Scientist: How does an antibody grip a surface that mixes hydrophobic side chains, charges and glycines that offer only backbone? That is the problem at this site on a bacterial 4Fe-4S ferredoxin.

The target sequence is MTKQKPKGTRKKKCIVEINREWCKGCGICIAFCPKGALTGGDDDKACWSPENCICCGACELRCPDMAIEVKQE

The starting Fv is VH: QVQLVQSGAEVKKPGSSVKVSCKASGGSSRYYAISWVRQAPGQGLEWMGGILPSFGLTNYAQKFQGRVTITADESTSTAYMELSSLRSEDTAVYYCARQRLYYGPGAFDYWGRGTLVTVSS VL: DIQMTQSPSTLSASVGDRVTITCRASEGIYNYLAWYQQKPGKAPKLLIYKASNLQSGVPSRFSGSRSGTEFTLTISSLQPDDFATYYCQQLYSSLYTFGGGTKVEIK

Folding the sequences together gives this model.
């Protein structure tokens, strides 16, 4: 039985928050996420999936409504 | 009337590059993206990537990452797609299409006629 | 990537027939699906956006519907102009994918 060793490298982590009051549902962040980590909800507003996110922060910079905050950890 | 006018057919050798143009006329908005879709003979449609010129944004399908470059010149309302390291499997019709970015990523509502690129020895 | 499985691949029908084409997504995509018609040697033409909305200029005999991850394009009474290949496309995430196509042929 092999004991799992701790990893010697840290993975970059972040939290992506979408202010649903400010978001107008344009879809730019969805269309241009390189990893498909943002998708449309049933209200046309962006929804974040952490599984595919590489924490690049680009969606925050691109949002014309200033509705996205990427909190690096 | 919205029109997307593409450059003419090209014959290329393996290992070379091709650059296809797509000039948009009629209707403009900072929220209109241009996507590139290819279709090999007798095959289906395959999205390659897109550009939103007003925001300077590009995105590429993983299959083409590293070989495709999409650019735009807003002064001429023209988008370009360049595919490098061509192989015979890249023989296809290459379409540009407009995508509206209202109410989420929109459908491709206008398409160019297509540009046939033939890659042969 | 989200896979779009389209069926049937080929369909033979007569003028006046009700034609149904199915597209199934590998995961939930809400209503982020489009339908296109393509005739030989021509570019695709948008028919339906957001699963069920008819694009301007498209005849009302075309309709789209959704049940869960299954999407249907229906032609209520097939016309000679409707013999073509039909493609679905997901627009839920940025790595857009098309179905494999359904060729509607004259019986």
């Amino acid at each position: 039985m092999t004991k799992q060793k701790p990893k010697g490298t840290r993975k970059k982590k972040c939290i992506v928050e979408i202010n649903r009051e400010w978001c107008k549902g344009c879809g730019i962040c969805i269309a241009f996420c390189p990893k498909g980590a943002l998708t449309g909800g049933d209200d046309d507003k962006a929804c974040w999936s952490p599984e595919n996110c590489i924490c690049c922060g680009a969606c925050e910079l691109r949002c014309p409504d200033m509705a996205i905050e990427v909190k690096q950890e | 009337q919205v029109q997307l006018v593409q450059s003419g057919a090209e014959v290329k050798k393996p290992g070379s590059s091709v650059k296809v143009s797509c000039k948009a006329s009629g209707g403009s908005s900072r929220y209109y993206a241009i996507s590139w879709v290819r279709q090999a003979p007798g095959q289906g449609l395959e999205w390659m990537g897109g550009i939103l010129p007003s925001f300077g944004l590009t995105n590429y399908a993983q299959k083409f990452q590293g070989r495709v470059t999409i650019t735009a010149d807003e002064s001429t309302s023209t988008a370009y797609m360049e595919l490098s390291s061509l192989r015979s499997e890249d023989t296809a019709v290459y379409y540009c299409a407009r995508q509206r970015l209202y109410y989420g990523p929109g459908a491709f509502d206008y398409w160019g006629r297509g540009t046939l690129v033939t890659v042969s020895s | 990537d989200i896979q779009m499985t389209q069926s049937p691949s080929t369909l033979s029908a007569s003028v006046g027939d009700r034609v149904t084409i199915t597209c199934r997504a590998s995961e939930g995509i809400y209503n982020y699906l489009a339908w296109y018609q393509q005739k030989p040697g021509k570019a695709p033409k948008l028919l339906i956006y957001k699963a069920s909305n008819l694009q301007s200029g498209v005849p009302s005999r075309f309709s789209g519907s959704r049940s869960g991850t299954e999407f249907t394009l229906t032609i209520s009474s097939l016309q000679p102009d409707d013999f073509a290949t039909y493609y679905c496309q997901q627009l839920y995430s940025s790595l857009y994918t098309f179905g494999g196509g359904t060729k509607v042929e004259i019986k």

Colleague: It has to match both shape and polarity. I'll call the heavy chain HC and the light chain LC, numbering each sequentially. All structures and binding changes here are a computational model's predictions, not observations.

Scientist: Take LC S94G, in CDR-L3. The serine rests against target A31 and hydrogen-bonds to the backbone of target C33. What happens without it?

Colleague: Predicted affinity rises sharply, and this mutant becomes the parent. The glycine makes a backbone-to-backbone hydrogen bond with target I30. LC L95 now meets target G36, while LC Y32 gains packing on target G41 and loses its hydrogen bond to target D44. Removing the side chain probably lets the loop settle closer.

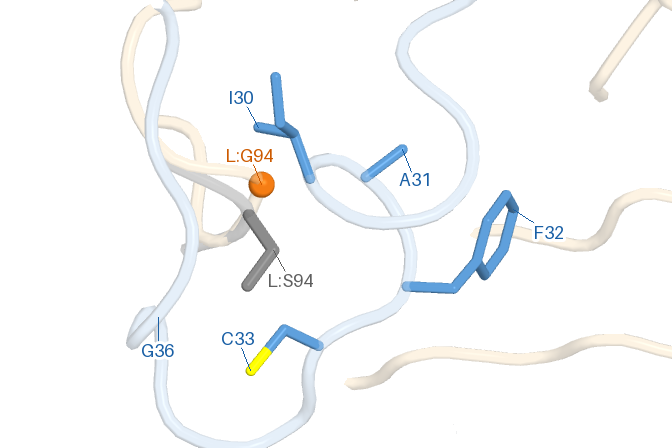
LC S94G near target I30, A31 and C33, with the old side chain gray, the new one orange and target residues blue. These views use one predicted model apiece and draw its polar contacts as dashes; a bond that most other predictions lack is treated as absent in the text.

Scientist: What about HC G104S with LC Y92D? The glycine, in CDR-H3, bonds backbone to backbone with target G25. The tyrosine, in CDR-L3, packs and hydrogen-bonds against target T39 and G40.

Colleague: That is a large predicted loss, so the parent stays. The serine keeps the G25 bond and touches target D44. The aspartate forms a salt bridge with target K3 and still bonds to G40, but loses the T39 hydrogen bond and G40 packing. A small acid may replace the ring poorly, though this pair alone cannot assign blame.

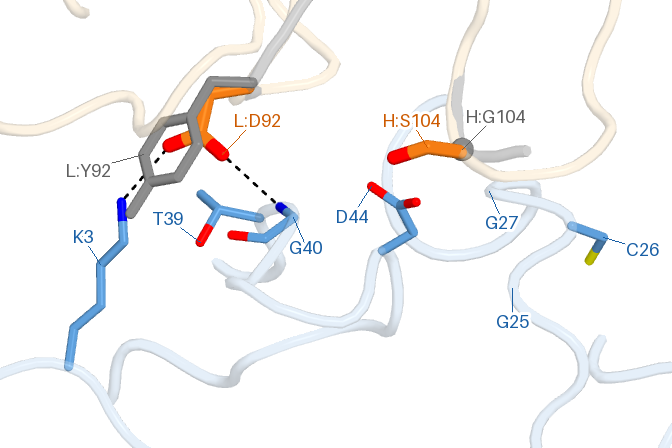
LC Y92D and HC G104S with target K3, G25, T39, G40 and D44.

Scientist: In CDR-H2, HC F55 lies against target I28 and P64, and HC T58 grazes target F32. How does F55D with T58Y fare?

Colleague: Predicted affinity falls, and neither is kept. The aspartate only brushes target R62, the tyrosine gets no better hold on F32, and HC Y102 loses a backbone bond to target C26. The acid may pay to shed water without finding a firm partner, but the tyrosine could also be responsible.

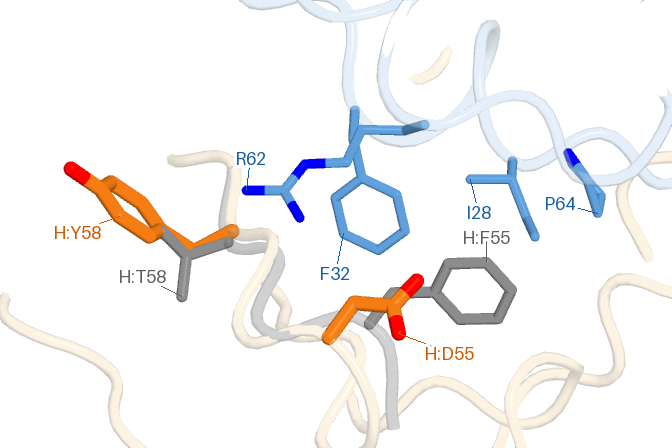
HC F55D and T58Y with target I28, F32, R62 and P64.

Scientist: HC G50, in the same loop, has only slight contact with target F32. What does G50R do?

Colleague: It brings a steep predicted loss and is discarded. The mutant cannot be placed on the target with confidence, so its contacts are unknown. My inference is that a long, charged side chain has no room there.

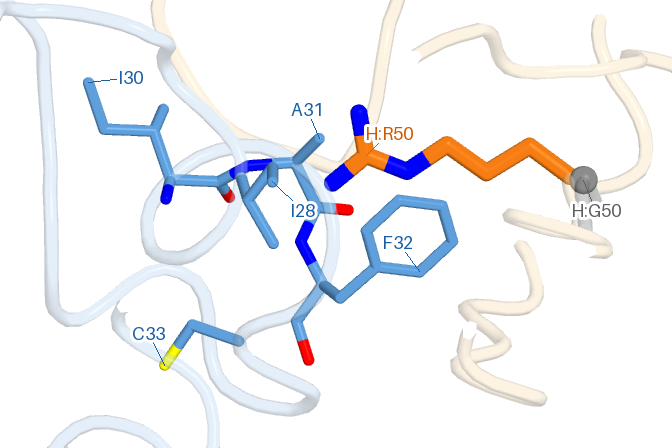
HC G50R laid onto the parent's pose, near target I28, A31 and F32.

Scientist: And HC T58S, at the threonine that skims target F32?

Colleague: Predicted affinity is about level, so the parent keeps threonine. Serine skims F32 in the same way, suggesting that the methyl group contributes little.

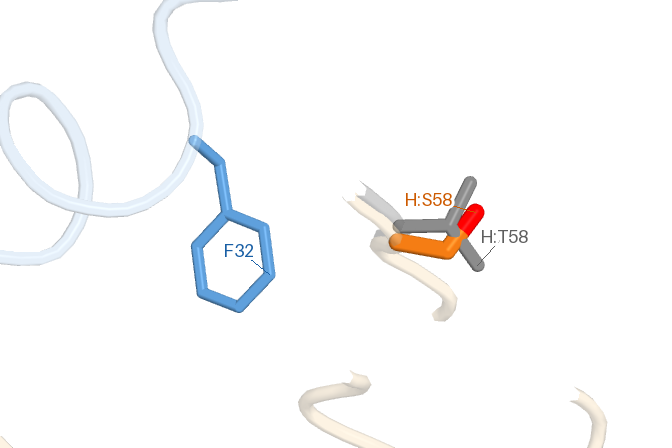
HC T58S beside target F32.

Scientist: LC S93, in CDR-L3, lightly touches target I30, G36, L38 and T39. What comes of S93G?

Colleague: A large predicted loss, and the serine stays. LC L95 loses its packing on target G36, and LC Y32 trades packing on target G41 for the target D44 hydrogen bond, undoing changes that came with S94G. HC Y31 gains contact with target C26. Two consecutive glycines may leave the loop too flexible.

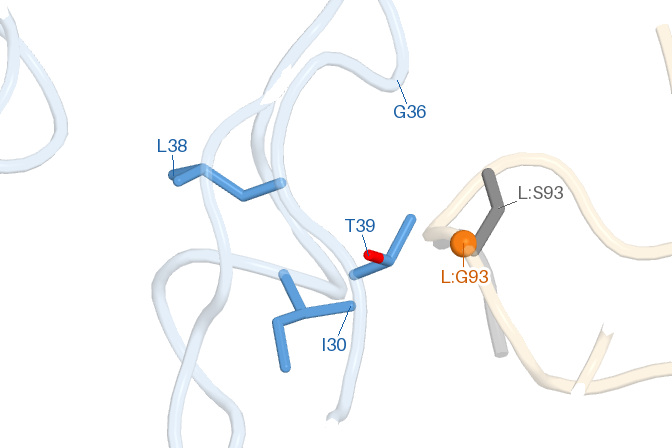
LC S93G with target I30, G36, L38 and T39.

Scientist: Suppose HC F55Q replaces the ring that sits on target I28 and P64.

Colleague: There is no real predicted change, and it is not adopted. Glutamine only grazes target I28 and R62, while HC Y31 picks up target C26. The ring seems dispensable, so its removal alone probably doesn't explain the predicted loss with F55D and T58Y.

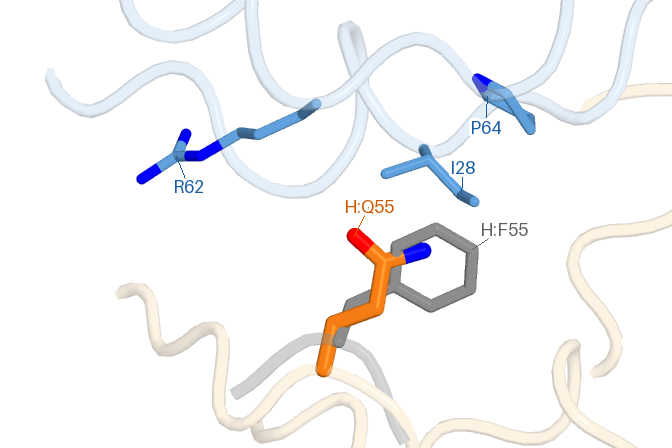
HC F55Q with target I28, R62 and P64.

Scientist: What of HC G104A, where the glycine's backbone pairs with target G25?

Colleague: Predicted affinity holds steady, and the parent stands. The backbone bond survives, and HC L101 adds contact with target A31. A methyl group apparently fits without adding much.

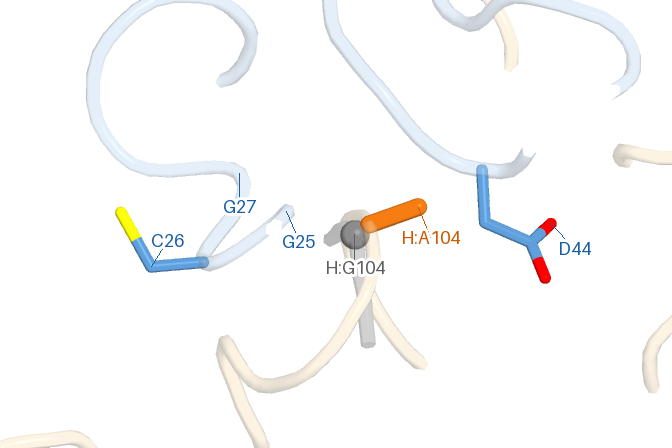
HC G104A near target G25, C26, G27 and D44.

Scientist: And HC G104S by itself, at that same backbone contact with target G25?

Colleague: It is about neutral in the prediction and is set aside. The G25 bond remains and HC L101 reaches target A31, while HC Y102 loses its bond to target C26 and HC P105 its packing on target I30. Since serine is tolerated, LC Y92D is the likely cause of the earlier pair's large predicted loss.

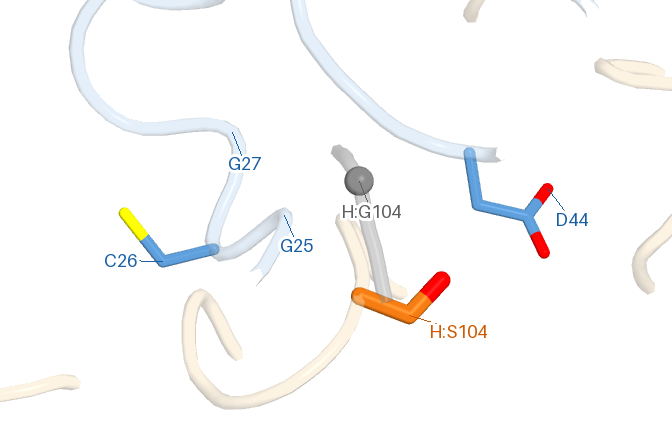
HC G104S near target G25, C26, G27 and D44.

Scientist: Consider HC P105R with LC N31D. The proline, in CDR-H3, nestles against target G27 and I30. The asparagine, in CDR-L1, makes no consistent target contact.

Colleague: Predicted affinity rises, and both go into the new parent. Neither new residue holds a stable contact in this mutant, although HC Y102 gains packing on target C26. Removing proline might let the loop adjust, but the contacts don't clearly explain the result, and neither mutation can claim it alone.

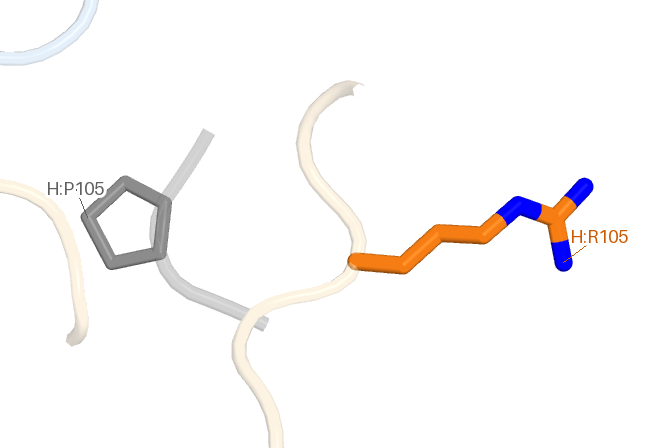
HC P105R, with the old binder laid onto the new pose and no target residue close enough to draw.

Scientist: LC Y92 packs on target T39 and G40 and hydrogen-bonds to both. How does Y92H compare?

Colleague: Predicted affinity is essentially unchanged, so tyrosine stays. Histidine loses the G40 packing but adds a bond to that backbone and, unlike aspartate, keeps the T39 hydrogen bond. A polar ring seems to suit this position.

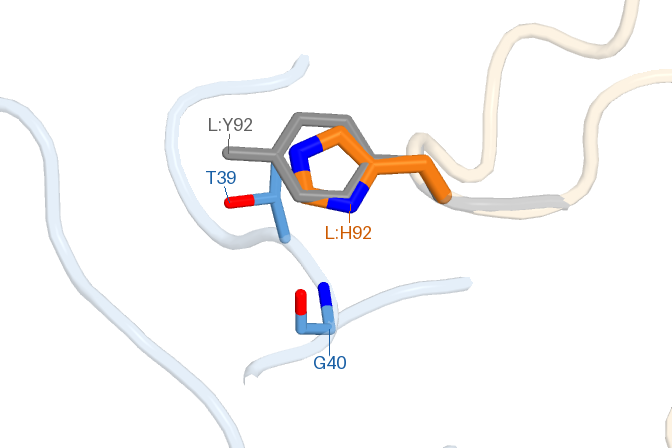
LC Y92H with target T39 and G40.

Scientist: HC F55 still rests on target I28 and P64. What about F55R?

Colleague: That gives a predicted gain and becomes the parent. Arginine gives up the packing and hydrogen-bonds to the backbone of target R62. Its length probably lets it reach a carbonyl that glutamine does not engage. Backbone can thus be a partner even when the target side chain carries the same charge.

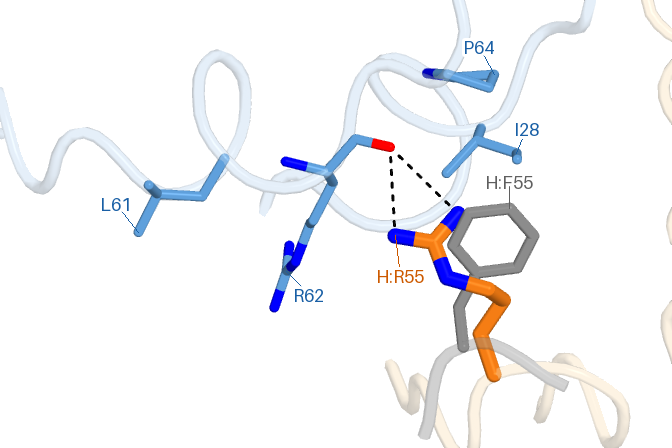
HC F55R with target I28, L61, R62 and P64.

Scientist: HC L101, in CDR-H3, sits against target I28. What follows from L101F?

Colleague: Predicted affinity falls sharply, and leucine is retained. The ring touches target G27, I28, A31 and F32. HC A33 also meets F32 and HC R55 meets target P64, while HC Y31 loses target C26. The added contacts don't account for the result, but the bulkier ring may crowd the target's helix.

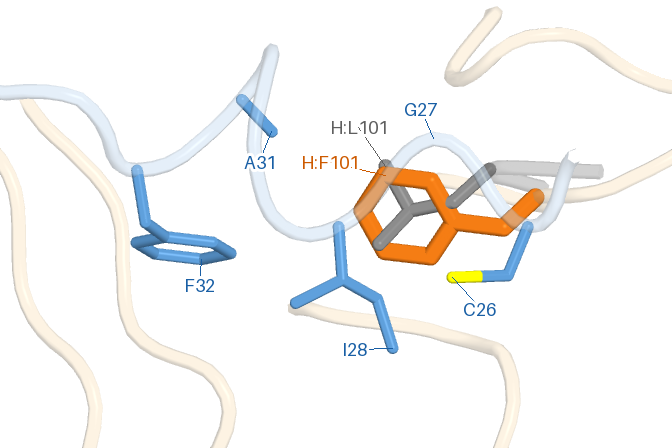
HC L101F with target G27, I28, A31 and F32.

Scientist: What does HC R105Y replace?

Colleague: In the current parent, the arginine hydrogen-bonds to the backbones of target G25 and D44, contacts that were not steady when it first appeared. With tyrosine, predicted affinity scarcely moves, so arginine stays. The ring packs against D44 instead. Either that compensates, or the arginine's bonds contribute little.

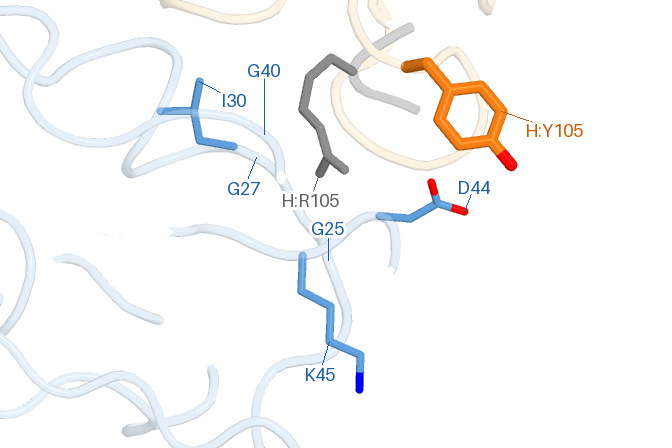
HC R105Y with target G25, G27, D44 and K45.

Scientist: Take HC Y31W with LC K50Y. The tyrosine, in CDR-H1, packs on target C26 and I28. The lysine, in CDR-L2, forms a salt bridge with target D44.

Colleague: The result is a predicted loss, and both are dropped. Tryptophan extends its packing to target P64, and the new tyrosine touches and hydrogen-bonds to D44. HC G104 gains a backbone bond with target G25, while HC Y102 loses its packing there. Giving up the charge pair is a plausible cause, but the tryptophan cannot be ruled out.

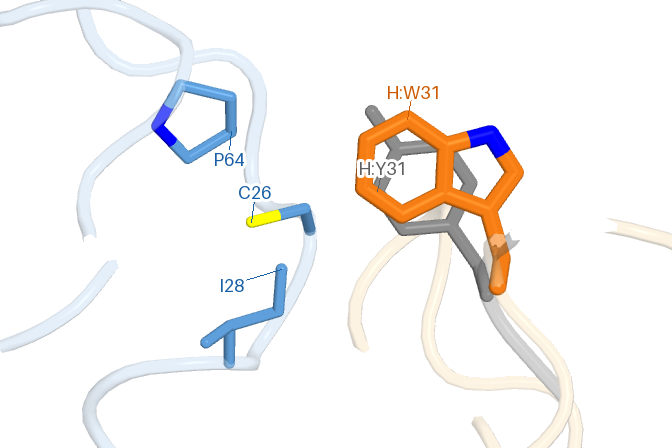
HC Y31W with target C26, I28 and P64.

Scientist: Which design comes out best overall?

Colleague: The parent carrying HC F55R and P105R with LC N31D and S94G. It shows a large predicted gain over the start, and its modelled interface is confident.

Its sequence is VH: QVQLVQSGAEVKKPGSSVKVSCKASGGSSRYYAISWVRQAPGQGLEWMGGILPSRGLTNYAQKFQGRVTITADESTSTAYMELSSLRSEDTAVYYCARQRLYYGRGAFDYWGRGTLVTVSS VL: DIQMTQSPSTLSASVGDRVTITCRASEGIYDYLAWYQQKPGKAPKLLIYKASNLQSGVPSRFSGSRSGTEFTLTISSLQPDDFATYYCQQLYSGLYTFGGGTKVEIK

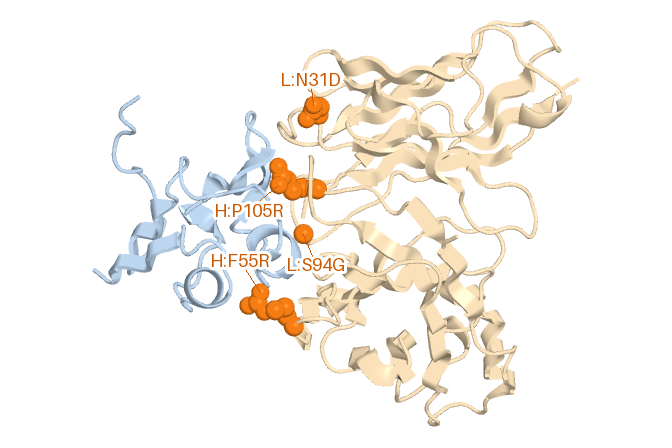
The whole final complex, with the target pale blue, the binder pale orange and side chains that differ from the start as orange spheres.

Scientist: So what does this target want from a binder?

Colleague: The predictions favor close-fitting hydrophobic contact around target I28 and F32, supplied by HC Y31, L52, L57 and L101, with HC Y102 along target K24 to C26. Around that, they favor hydrogen bonds to target backbone: HC R55 to R62, HC N59 to A31 and C33, LC Y32 to G41, and glycine at LC 94 to I30. Serine is preferred at LC 93, and tyrosine or histidine at LC 92, facing target T39 and G40. LC K50 pairs with target D44 and is probably worth keeping.

There is latitude for small residues at HC 104, serine or threonine at HC 58, and arginine or tyrosine at HC 105. The predictions argue against arginine at HC 50, phenylalanine at HC 101 and a second glycine at LC 93. They probably also disfavor aspartate at LC 92 and, less certainly, at HC 55. Fit appears to matter more here than how much of the target a side chain touches.